# Shaping a nanobody against a rubrerythrin domain

## The starting interface

Our target is a bacterial protein containing a rubrerythrin diiron-binding domain, and our binder is a nanobody. Every structure here is computed, and every verdict on binding comes from those models, with nothing measured.

Target sequence: MARGAPMDQKKAYGPHEAVTLGLELEIAGYNFYTRVAQAATDYRIRDLFQHLANSEKEHRRVIKEEIEPIFAPEWYREEDQEMMAQYLRKIEKQPVFPNPEKAEAIVRGADSAIKAIDIGILAEKQAVEYFLFLRDATRDGTGKQAFDRLRLEEVKHLKLLNDLKKDLLA

Starting nanobody: QVQLAESGGGLVQPGGSLRLSCSASGGISSAANMGWYRQAPGKQRELVASIDTLIDVTTNYADSVKGRFTISRDNVEKRVYLEMNNLKPEDTAVYYCNAKILGFDYWGQGTQVTVSS

In silico complex, binder last:
């Protein structure tokens, strides 16, 4: 059975697949942030990236244990499902988090702190957009509140990363 | 499907004022970035003003309209407005509403603004 063929097949993204792909992105974030924290010699970098990694782990728990159990087919309007599917295919093709080999090159290279922060900023902006979309596409009030809570956490992370970048460049 | 509808264009004398409105309907209601572009005959479409609410509210204006135009947004009604004051003949153009949702651009049909005595 062919999936993702260049001409004829699109990967199907129902509401459950969208949430599942989101969990995979959280795992990639956890792995990258953990590696940055492990490699950091500046305690400000280590502590922030360890905090981000821990938060990614907690977000996975919330999605898996609090959101997935109450997930219903009417979470997405039909037009929202197609837009989400296009977005997730775009992210899947161009992931913001580097693979382990590229992550290692980044942490060993020149300007490793700024490069890691810039990746974090990009990833957190993407996460804010993702949870904002899910909040607005979800009709269930409990799910909507949970996605908004996750969105606000990612807004805090983005502000912390921007602030640290300013401090390092000052 | 996201649909954008502009209104408020028209003919006005130099120094006059207009208020453009854009409403979004269909699909997702929470475009974090909305704005106004304009295109005069024979010219490229250019940004006039944008408002981004993804994190904090930030606005951006073309230099040619700073101090004269104000963009604002009503998230409850999913509308964006452009208050245009001290209008000049060079502001004559078709004005287009834009929304950016998950990196994709959506456009309205445009509304004509003509500044002439």
């Amino acid at each position: 059975m062919a999936r993702g063929a260049p001409m004829d097949q699109k990967k199907a993204y129902g509401p459950h697949e969208a949430v599942t792909l989101g969990l995979e992105l959280e795992i990639a974030g956890y792995n990258f942030y953990t590696r940055v924290a492990q490699a950091a010699t500046d305690y400000r970098i280590r502590d922030l990236f360890q905090h981000l990694a821990n938060s990614e782990k907690e977000h996975r728990r919330v999605i898996k244990e609090e959101i997935e159990p109450i997930f219903a087919p009417e979470w997405y309007r039909e037009e929202d499902q197609e837009m989400m599917a296009q977005y997730l295919r775009k992210i899947e093709k161009q992931p913001v988090f580097p693979n382990p080999e590229k992550a290692e090159a980044i942490v060993r290279g020149a300007d490793s702190a700024i490069k890691a922060i810039d990746i974090g900023i990009l990833a957190e902006k993407q996460a804010v957009e993702y949870f904002l979309f899910l909040r607005d596409a979800t009709r269930d009030g409990t799910g909507k509140q949970a996605f908004d809570r996750l969105r606000l956490e990612e807004v805090k992370h983005l502000k912390l990363l921007n602030d640290l970048k300013k401090d390092l460049l000052a | 499907q996201v649909q954008l509808a502009e209104s408020g264009g028209g003919l006005v004398q130099p120094g006059g004022s207009l208020r453009l409105s854009c409403s979004a309907s269909g699909g997702i209601s929470s475009a974090a970035n909305m704005g106004w572009y304009r295109q005069a005959p024979g010219k490229q479409r250019e940004l006039v003003a944008s408002i981004d609410t993804l994190i904090d509210v930030t606005t951006n204006y073309a230099d040619s309209v700073k101090g004269r135009f104000t963009i604002s947004r009503d998230n409850v009604e999913k509308r964006v407005y452009l208050e245009m004051n001290n209008l000049k003949p060079e502001d004559t153009a078709v004005y287009y509403c834009n929304a950016k949702i998950l990196g994709f651009d959506y456009w309205g049909q445009g509304t004509q603004v003509t500044v002439s005595s």

Residues are numbered sequentially along each chain, not by an antibody scheme.

All three binding loops meet a largely helical surface. In CDR1, the G27 backbone hydrogen-bonds to the target's R77, I28 rests on its F133, and S30 lies against its L132 and D136, hydrogen-bonding to the latter. In CDR2, L54 and I55 together cover the target's V128, E129, V155 and L158. In CDR3, I101, L102 and Y106 gather around the target's M83, with L102 also reaching its Y87, E129 and F133, while F104 leans on its Q86.

Each candidate carries substitutions in the working design, the best nanobody so far, and is compared with it.

## CDR2 and CDR1

Does D56E undermine what the working design already does well in the model?

Prediction: No, it keeps pace. D56 in CDR2 only grazes the target's K159. Glutamate offers the same negative charge on a longer arm, but finds no lasting partner. Little seems to be at stake, and we keep D56.

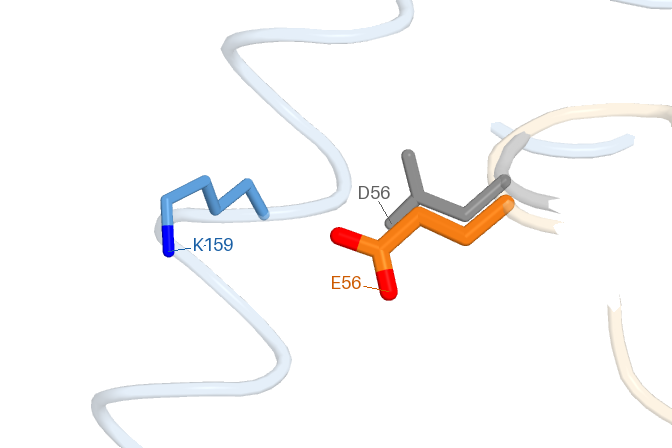
D56E beside the target's K159, with the old side chain gray, the new one orange and target residues blue. Here and below, any dashes link polar atoms that lie close in one sampled model; the text counts only contacts that most of the models share.

Does I28L leave predicted binding unchanged?

Prediction: Yes, essentially unchanged. Moving the branch in this CDR1 side chain loses its contact with the target's F133, and S30 loses its hydrogen bond to the target's D136. Meanwhile, the nanobody's V2 settles against the target's M83, which may compensate. I28 stays.

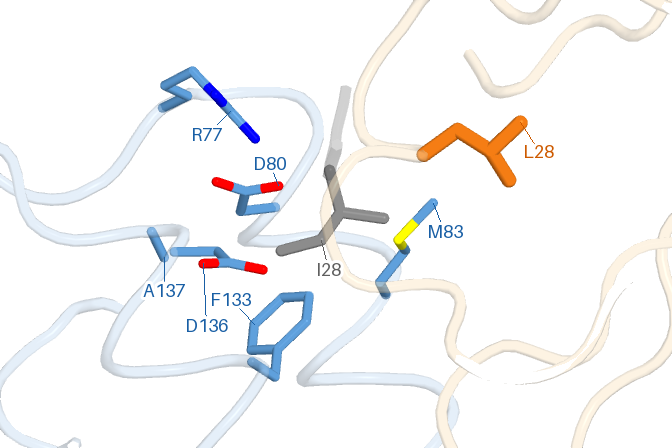
I28L with nearby target residues, including M83, F133 and D136.

Would you class G26L as enhancing, reducing or neutral for predicted affinity?

Prediction: Affinity-enhancing. Yet leucine, like glycine, merely brushes the target's E79 from CDR1. The changes lie elsewhere: V2 gains the target's M83, L54 trades the target's E129 for K125 and L158, and I55 lets go of the target's V155. The benefit may come from a small shift in how the nanobody sits. G26L enters the working design.

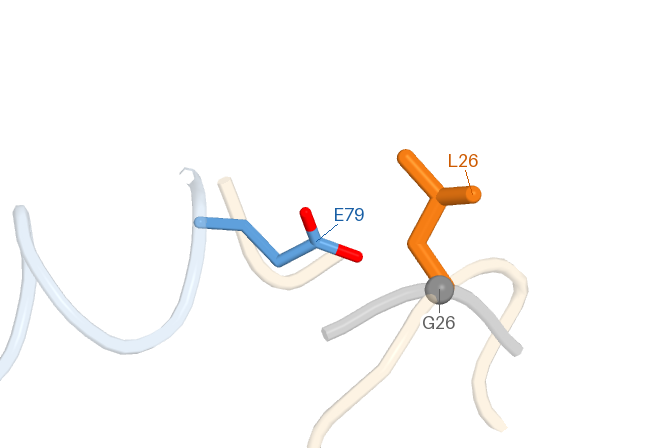
G26L next to the target's E79.

Does L26W+G27L+S29G reduce the modelled affinity?

Prediction: Yes, sharply. These CDR1 positions make only glancing contact with the target's E79, R77 and D136, respectively, and the candidate has no reliable placement on the target. Adding bulk and relocating a flexible glycine could reshape the loop, but we cannot single out a cause. We discard all three.

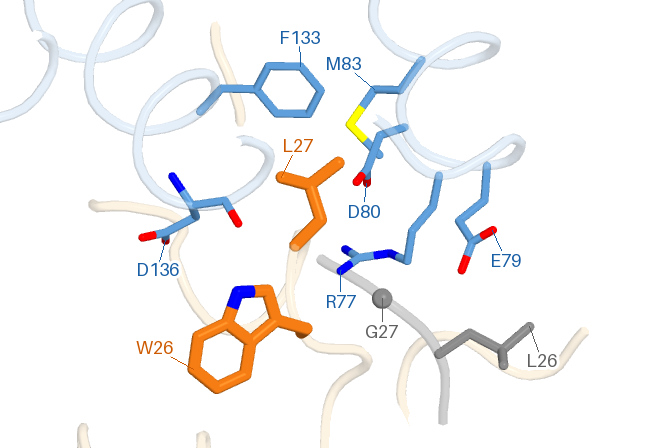
L26W+G27L, with the candidate laid onto the earlier design's pose, near the target's R77, E79, M83 and F133.

## CDR3 and CDR1

True or false: F104Y strengthens predicted binding.

Prediction: False; it gets weaker. F104 in CDR3 lies against the target's Q86 and Y87. Tyrosine adds only a hydroxyl, yet the binding arrangement becomes uncertain. Perhaps that polar group finds no partner to repay the loss of surrounding water. F104 is retained.

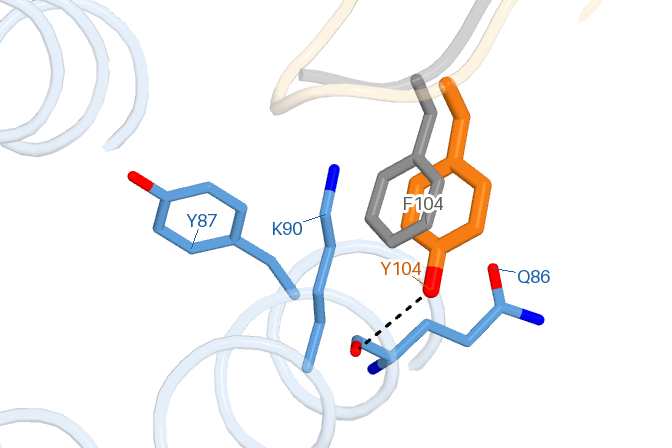
F104Y beside the target's Q86, Y87 and K90.

If we introduce G103F, should we expect the binder to improve?

Prediction: No, expect a decline. G103 in CDR3 lightly touches the target's K90 and E129. With phenylalanine, the model cannot place the nanobody with confidence. A broad, rigid ring may fit poorly in this loop as it stands, and we keep the glycine.

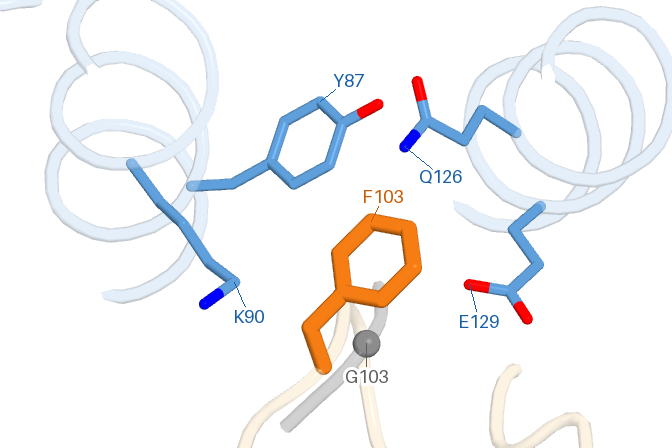
G103F among the target's Y87, K90, Q126 and E129.

Does S29F undermine the working design's modelled hold on the target?

Prediction: Yes, badly. S29 in CDR1 just skims the target's D136, and no dependable pose emerges once it is replaced. A large hydrophobic ring is plausibly a poor neighbor for a carboxylate, or it may disturb the loop. Even a position with little contact can be sensitive, and S29 stays.

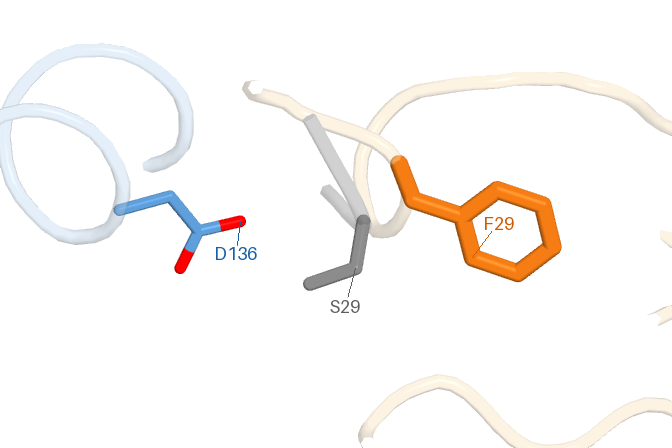
S29F near the target's D136.

## Across the three loops

Does L26G+I101F leave predicted binding unchanged?

Prediction: No, it goes up. Position 26 returns to glycine and still only brushes the target's E79. In CDR3, where I101 touches the target's M83, F101 spans M83, E129 and F133, and the neighboring L102 gains a backbone hydrogen bond to that glutamate. V2 and L102 lose the target's M83, and L54 loses its L158.

An aromatic ring suits methionine and phenylalanine neighbors, so F101 is the likelier contributor, although this comparison does not separate the two substitutions. Both are carried forward.

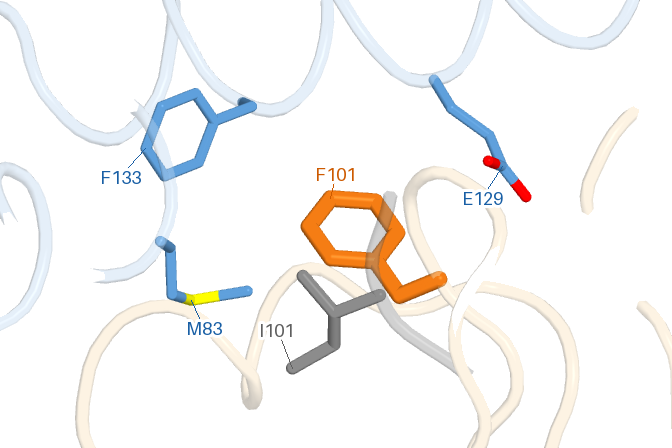
I101F with the target's M83, E129 and F133.

How would you classify D56W+F104H+Y106L: enhancing, reducing or neutral for predicted affinity?

Prediction: Strongly affinity-reducing. Beforehand, D56 grazes the target's K159, F104 rests on its Q86 and K90, and Y106 lies on its M83 while hydrogen-bonding to its Q86. Afterward, the pose is unresolved. Losing a charge, making position 104 more polar and removing a hydrogen-bonding hydroxyl could each contribute. None is kept.

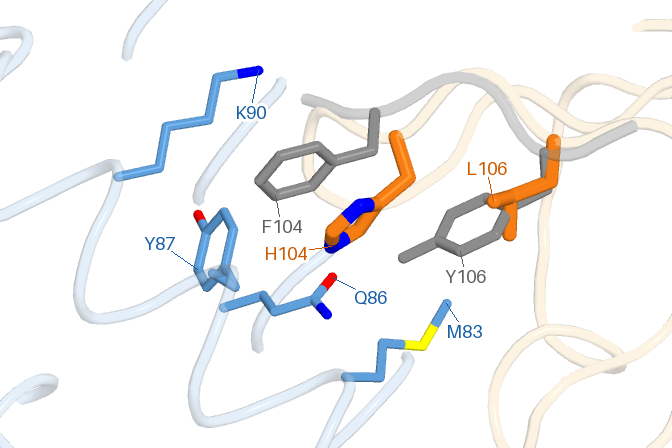
F104H+Y106L beside the target's M83, Q86, Y87 and K90.

Does A32P+L54A+F104L reduce the modelled affinity?

Prediction: No, it raises it. A32 in CDR1 has no persistent contact, whereas proline nestles against the target's E129 and L132 and may stiffen the loop. In CDR2, L54 lies on the target's K125 and V128, while alanine only skims its V128 and V155. In CDR3, leucine preserves the contacts F104 makes with the target's Q86 and K90.

The proline's new packing is an appealing explanation, but the credit belongs to the set. All three join the working design.

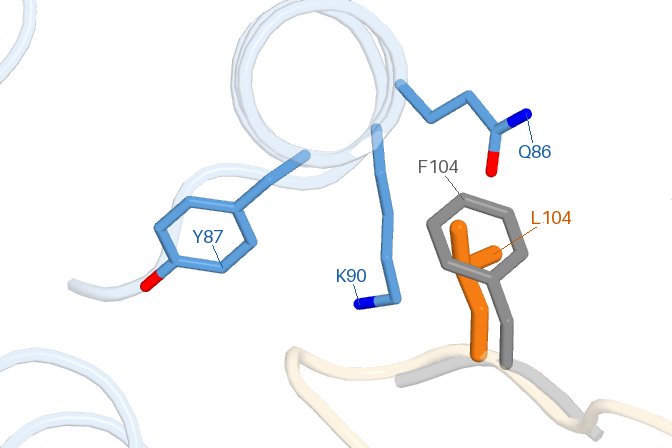
F104L alongside the target's Q86, Y87 and K90.

## CDR3 around the target's E129 and F133

True or false: L102F strengthens predicted binding.

Prediction: False; it weakens. L102 sits among the target's Y87, E129, Y130 and F133, with its backbone hydrogen-bonded to E129. Phenylalanine keeps all of this and adds the target's M83, so the contacts do not explain the decline. Leucine's shape may simply fit with less strain, and it stays.

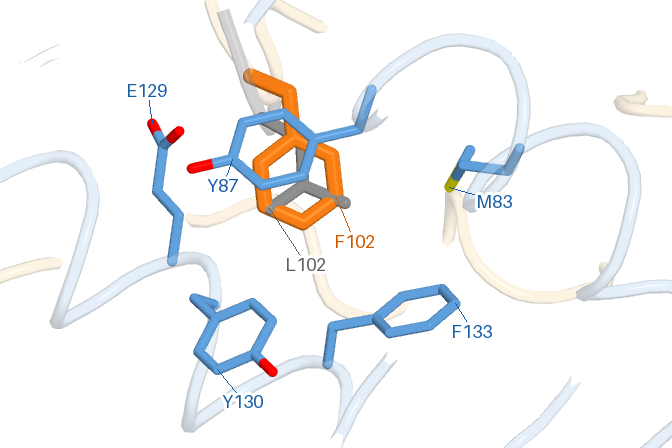
L102F among the target's M83, Y87, E129, Y130 and F133.

With F101V+Y106F, should we expect the binder to improve?

Prediction: No, expect a steep decline. Valine is probably too short to span the target's M83, E129 and F133 as F101 does, and phenylalanine lacks the hydroxyl that Y106 can offer the target's Q86. The model finds no convincing arrangement, so the blame cannot be divided. We set the pair aside.

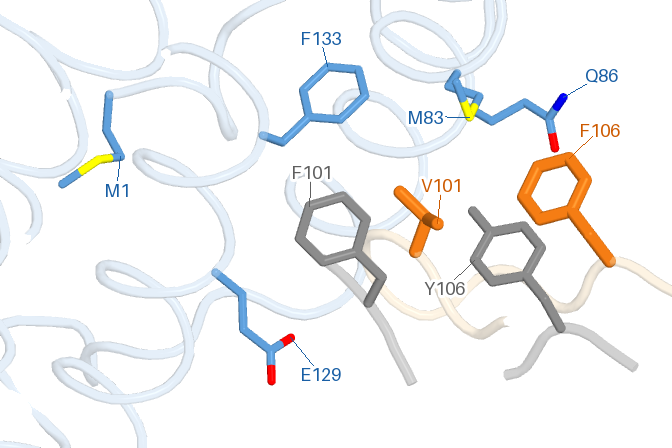
F101V+Y106F with target residues including M83, Q86, E129 and F133.

Does I55L+F101Y+L102Y undermine what the working design achieves in the model?

Prediction: Yes, severely. In the working design, I55 lies against the target's V155, L158 and K159, while F101 and L102 share the patch around its F133. The candidate cannot be positioned reliably. Tyrosines may bring unwelcome polarity and bulk to that patch, though the altered branching in CDR2 could also matter. Nothing is carried forward.

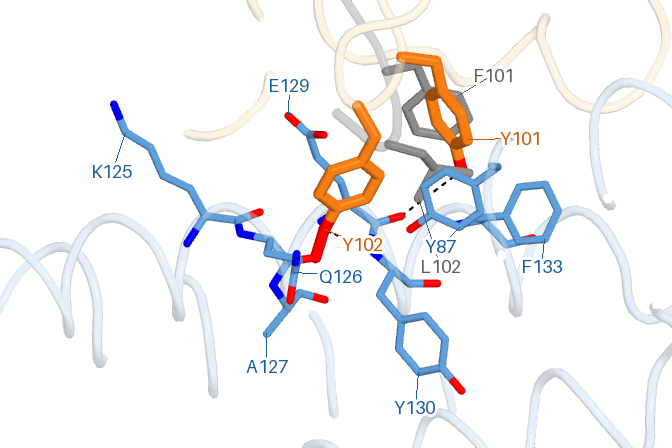
L102Y+F101Y near target residues including Y87, E129, Y130 and F133.

Does F101T+L102A+Y106F leave predicted binding unchanged?

Prediction: No, it falls a long way. Threonine and alanine strip away much of the hydrophobic surface that covers the target's M83, Y87, Y130 and F133, and the Y106 hydroxyl goes too. No trustworthy pose remains. Lost packing is a reasonable inference for the group, and the working design stands.

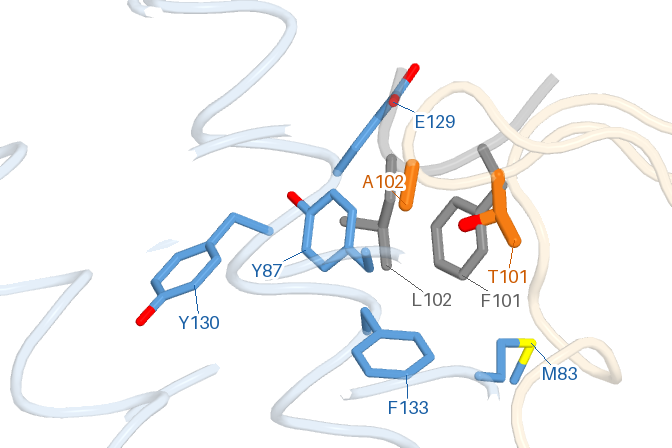
L102A+F101T with the target's M83, Y87, E129, Y130 and F133.

## CDR3 around the target's Y87 and K90

Is G103L enhancing, reducing or neutral for predicted affinity?

Prediction: Affinity-enhancing. Where glycine only grazes the target's K90 and E129, leucine fits against its Y87, K90 and Q126. Lysine and glutamine have carbon stems that can support a hydrophobic neighbor. This apparently outweighs the loss of the L102 contact with the target's Y130 and the Y106 hydrogen bond to its Q86.

Leucine may adapt better than the ring in G103F, although that candidate had different surrounding residues. We adopt G103L.

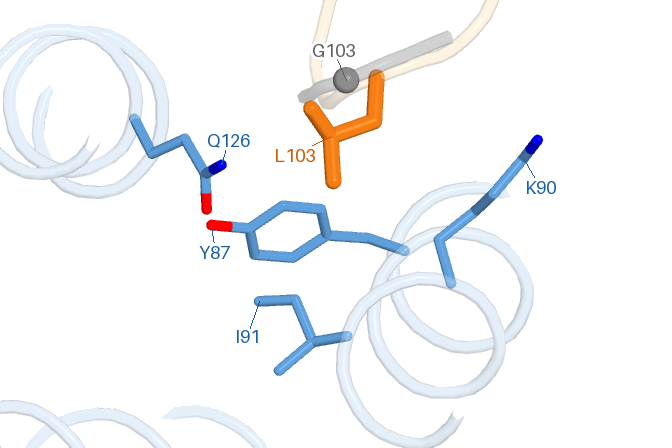
G103L among the target's Y87, K90, I91 and Q126.

Does S30N+F101L+L102Q reduce the modelled affinity?

Prediction: Yes, greatly. N30 preserves the CDR1 hydrogen bond to the target's D136 and adds contact with its L132. However, L101 no longer reaches the target's M83, and Q102 leaves the target's Y87 and F133 for K125 and Q126, while keeping its contact and backbone bond with E129. Elsewhere, L104 gains the target's Y87 and V2 loses its E79.

The hydrogen bonds survive, which points toward lost hydrophobic packing without isolating any one substitution. We keep none of them.

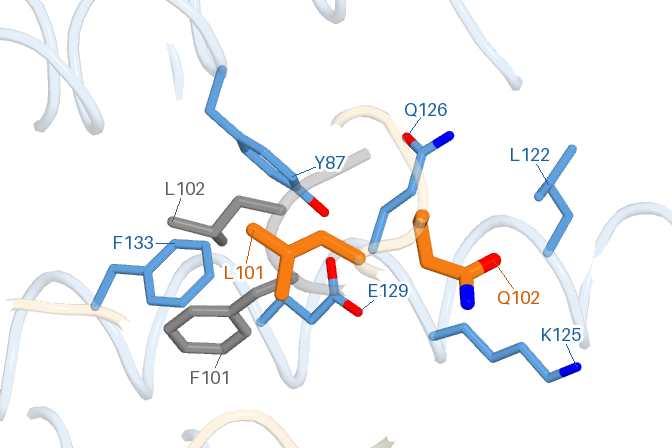
L102Q+F101L, with the old binder laid onto the new pose, near the target's Y87, K125, Q126, E129 and F133.

True or false: L103I strengthens predicted binding.

Prediction: False; it gets weaker. Both isomers touch the target's Y87, K90 and Q126, so the contacts alone offer no explanation. Isoleucine branches closer to the backbone, which may suit this part of the loop less well. L103 remains.

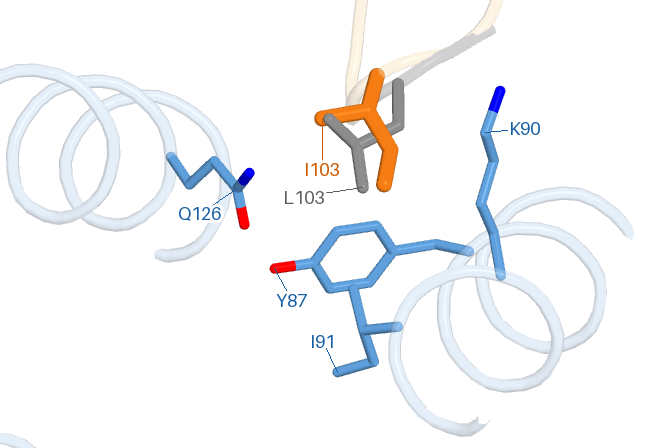
L103I beside the target's Y87, K90, I91 and Q126.

If we introduce L104I, should we expect an improvement?

Prediction: No, expect no meaningful change. Isoleucine meets the target's Q86 and K90 just as leucine does, and L102 regains the target's Y130 without evident benefit. Position 104 seems less particular about branching than its neighbor. We keep L104.

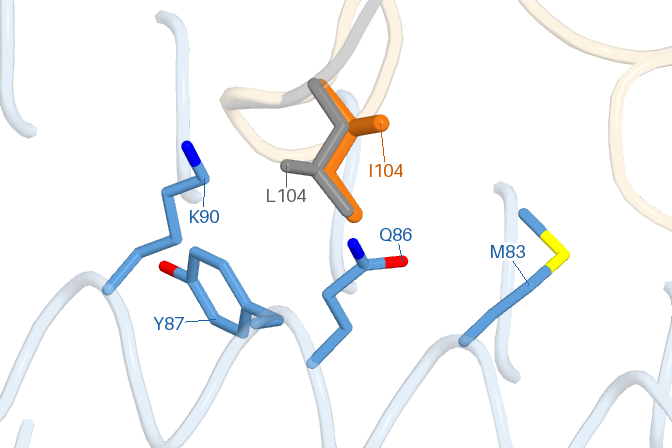
L104I with the target's M83, Q86, Y87 and K90.

## The whole interface

The best design overall carries A32P+L54A+I101F+G103L+F104L. It is predicted to bind far better than the starting nanobody, with moderate confidence in the modelled interface.

Final nanobody: QVQLAESGGGLVQPGGSLRLSCSASGGISSAPNMGWYRQAPGKQRELVASIDTAIDVTTNYADSVKGRFTISRDNVEKRVYLEMNNLKPEDTAVYYCNAKFLLLDYWGQGTQVTVSS

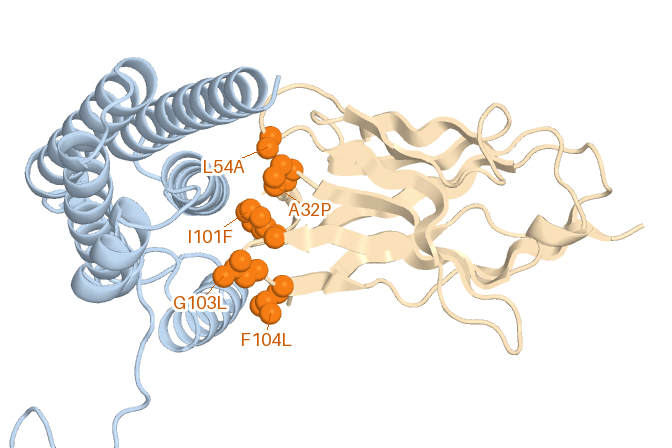
The final complex, with the target pale blue, the binder pale orange and the side chains that differ from the start as orange spheres.

So what does this target want? The predictions favor a hydrophobic, closely fitted CDR3. Phenylalanine at 101 spans the target's M83, E129 and F133. Leucine at 102 meets the target's Y87, E129 and F133 and hydrogen-bonds through its backbone to E129. Leucine at 103 lies against the target's Y87, K90 and Q126, and either leucine or isoleucine at 104 covers its Q86 and K90.

Around that core, the favored design sets I28 and Y106 on the target's M83, P32 on its E129, and I55 on its V155, L158 and K159. Polar links complete the rim: S30 hydrogen-bonds to the target's D136, D56 forms a salt bridge with its K159, and the Q1 and G26 backbones bond to its E79 and R77, respectively.

The predictions argue against phenylalanine at 29, 102 or 103, isoleucine at 103, and tyrosine at 104, each of which loses ground as a single substitution in the design it enters. Smaller or more polar residues at 101 and 102 also look unfavorable, though that evidence comes only from combinations. On this surface, the models favor hydrophobic side chains of the right shape over added bulk.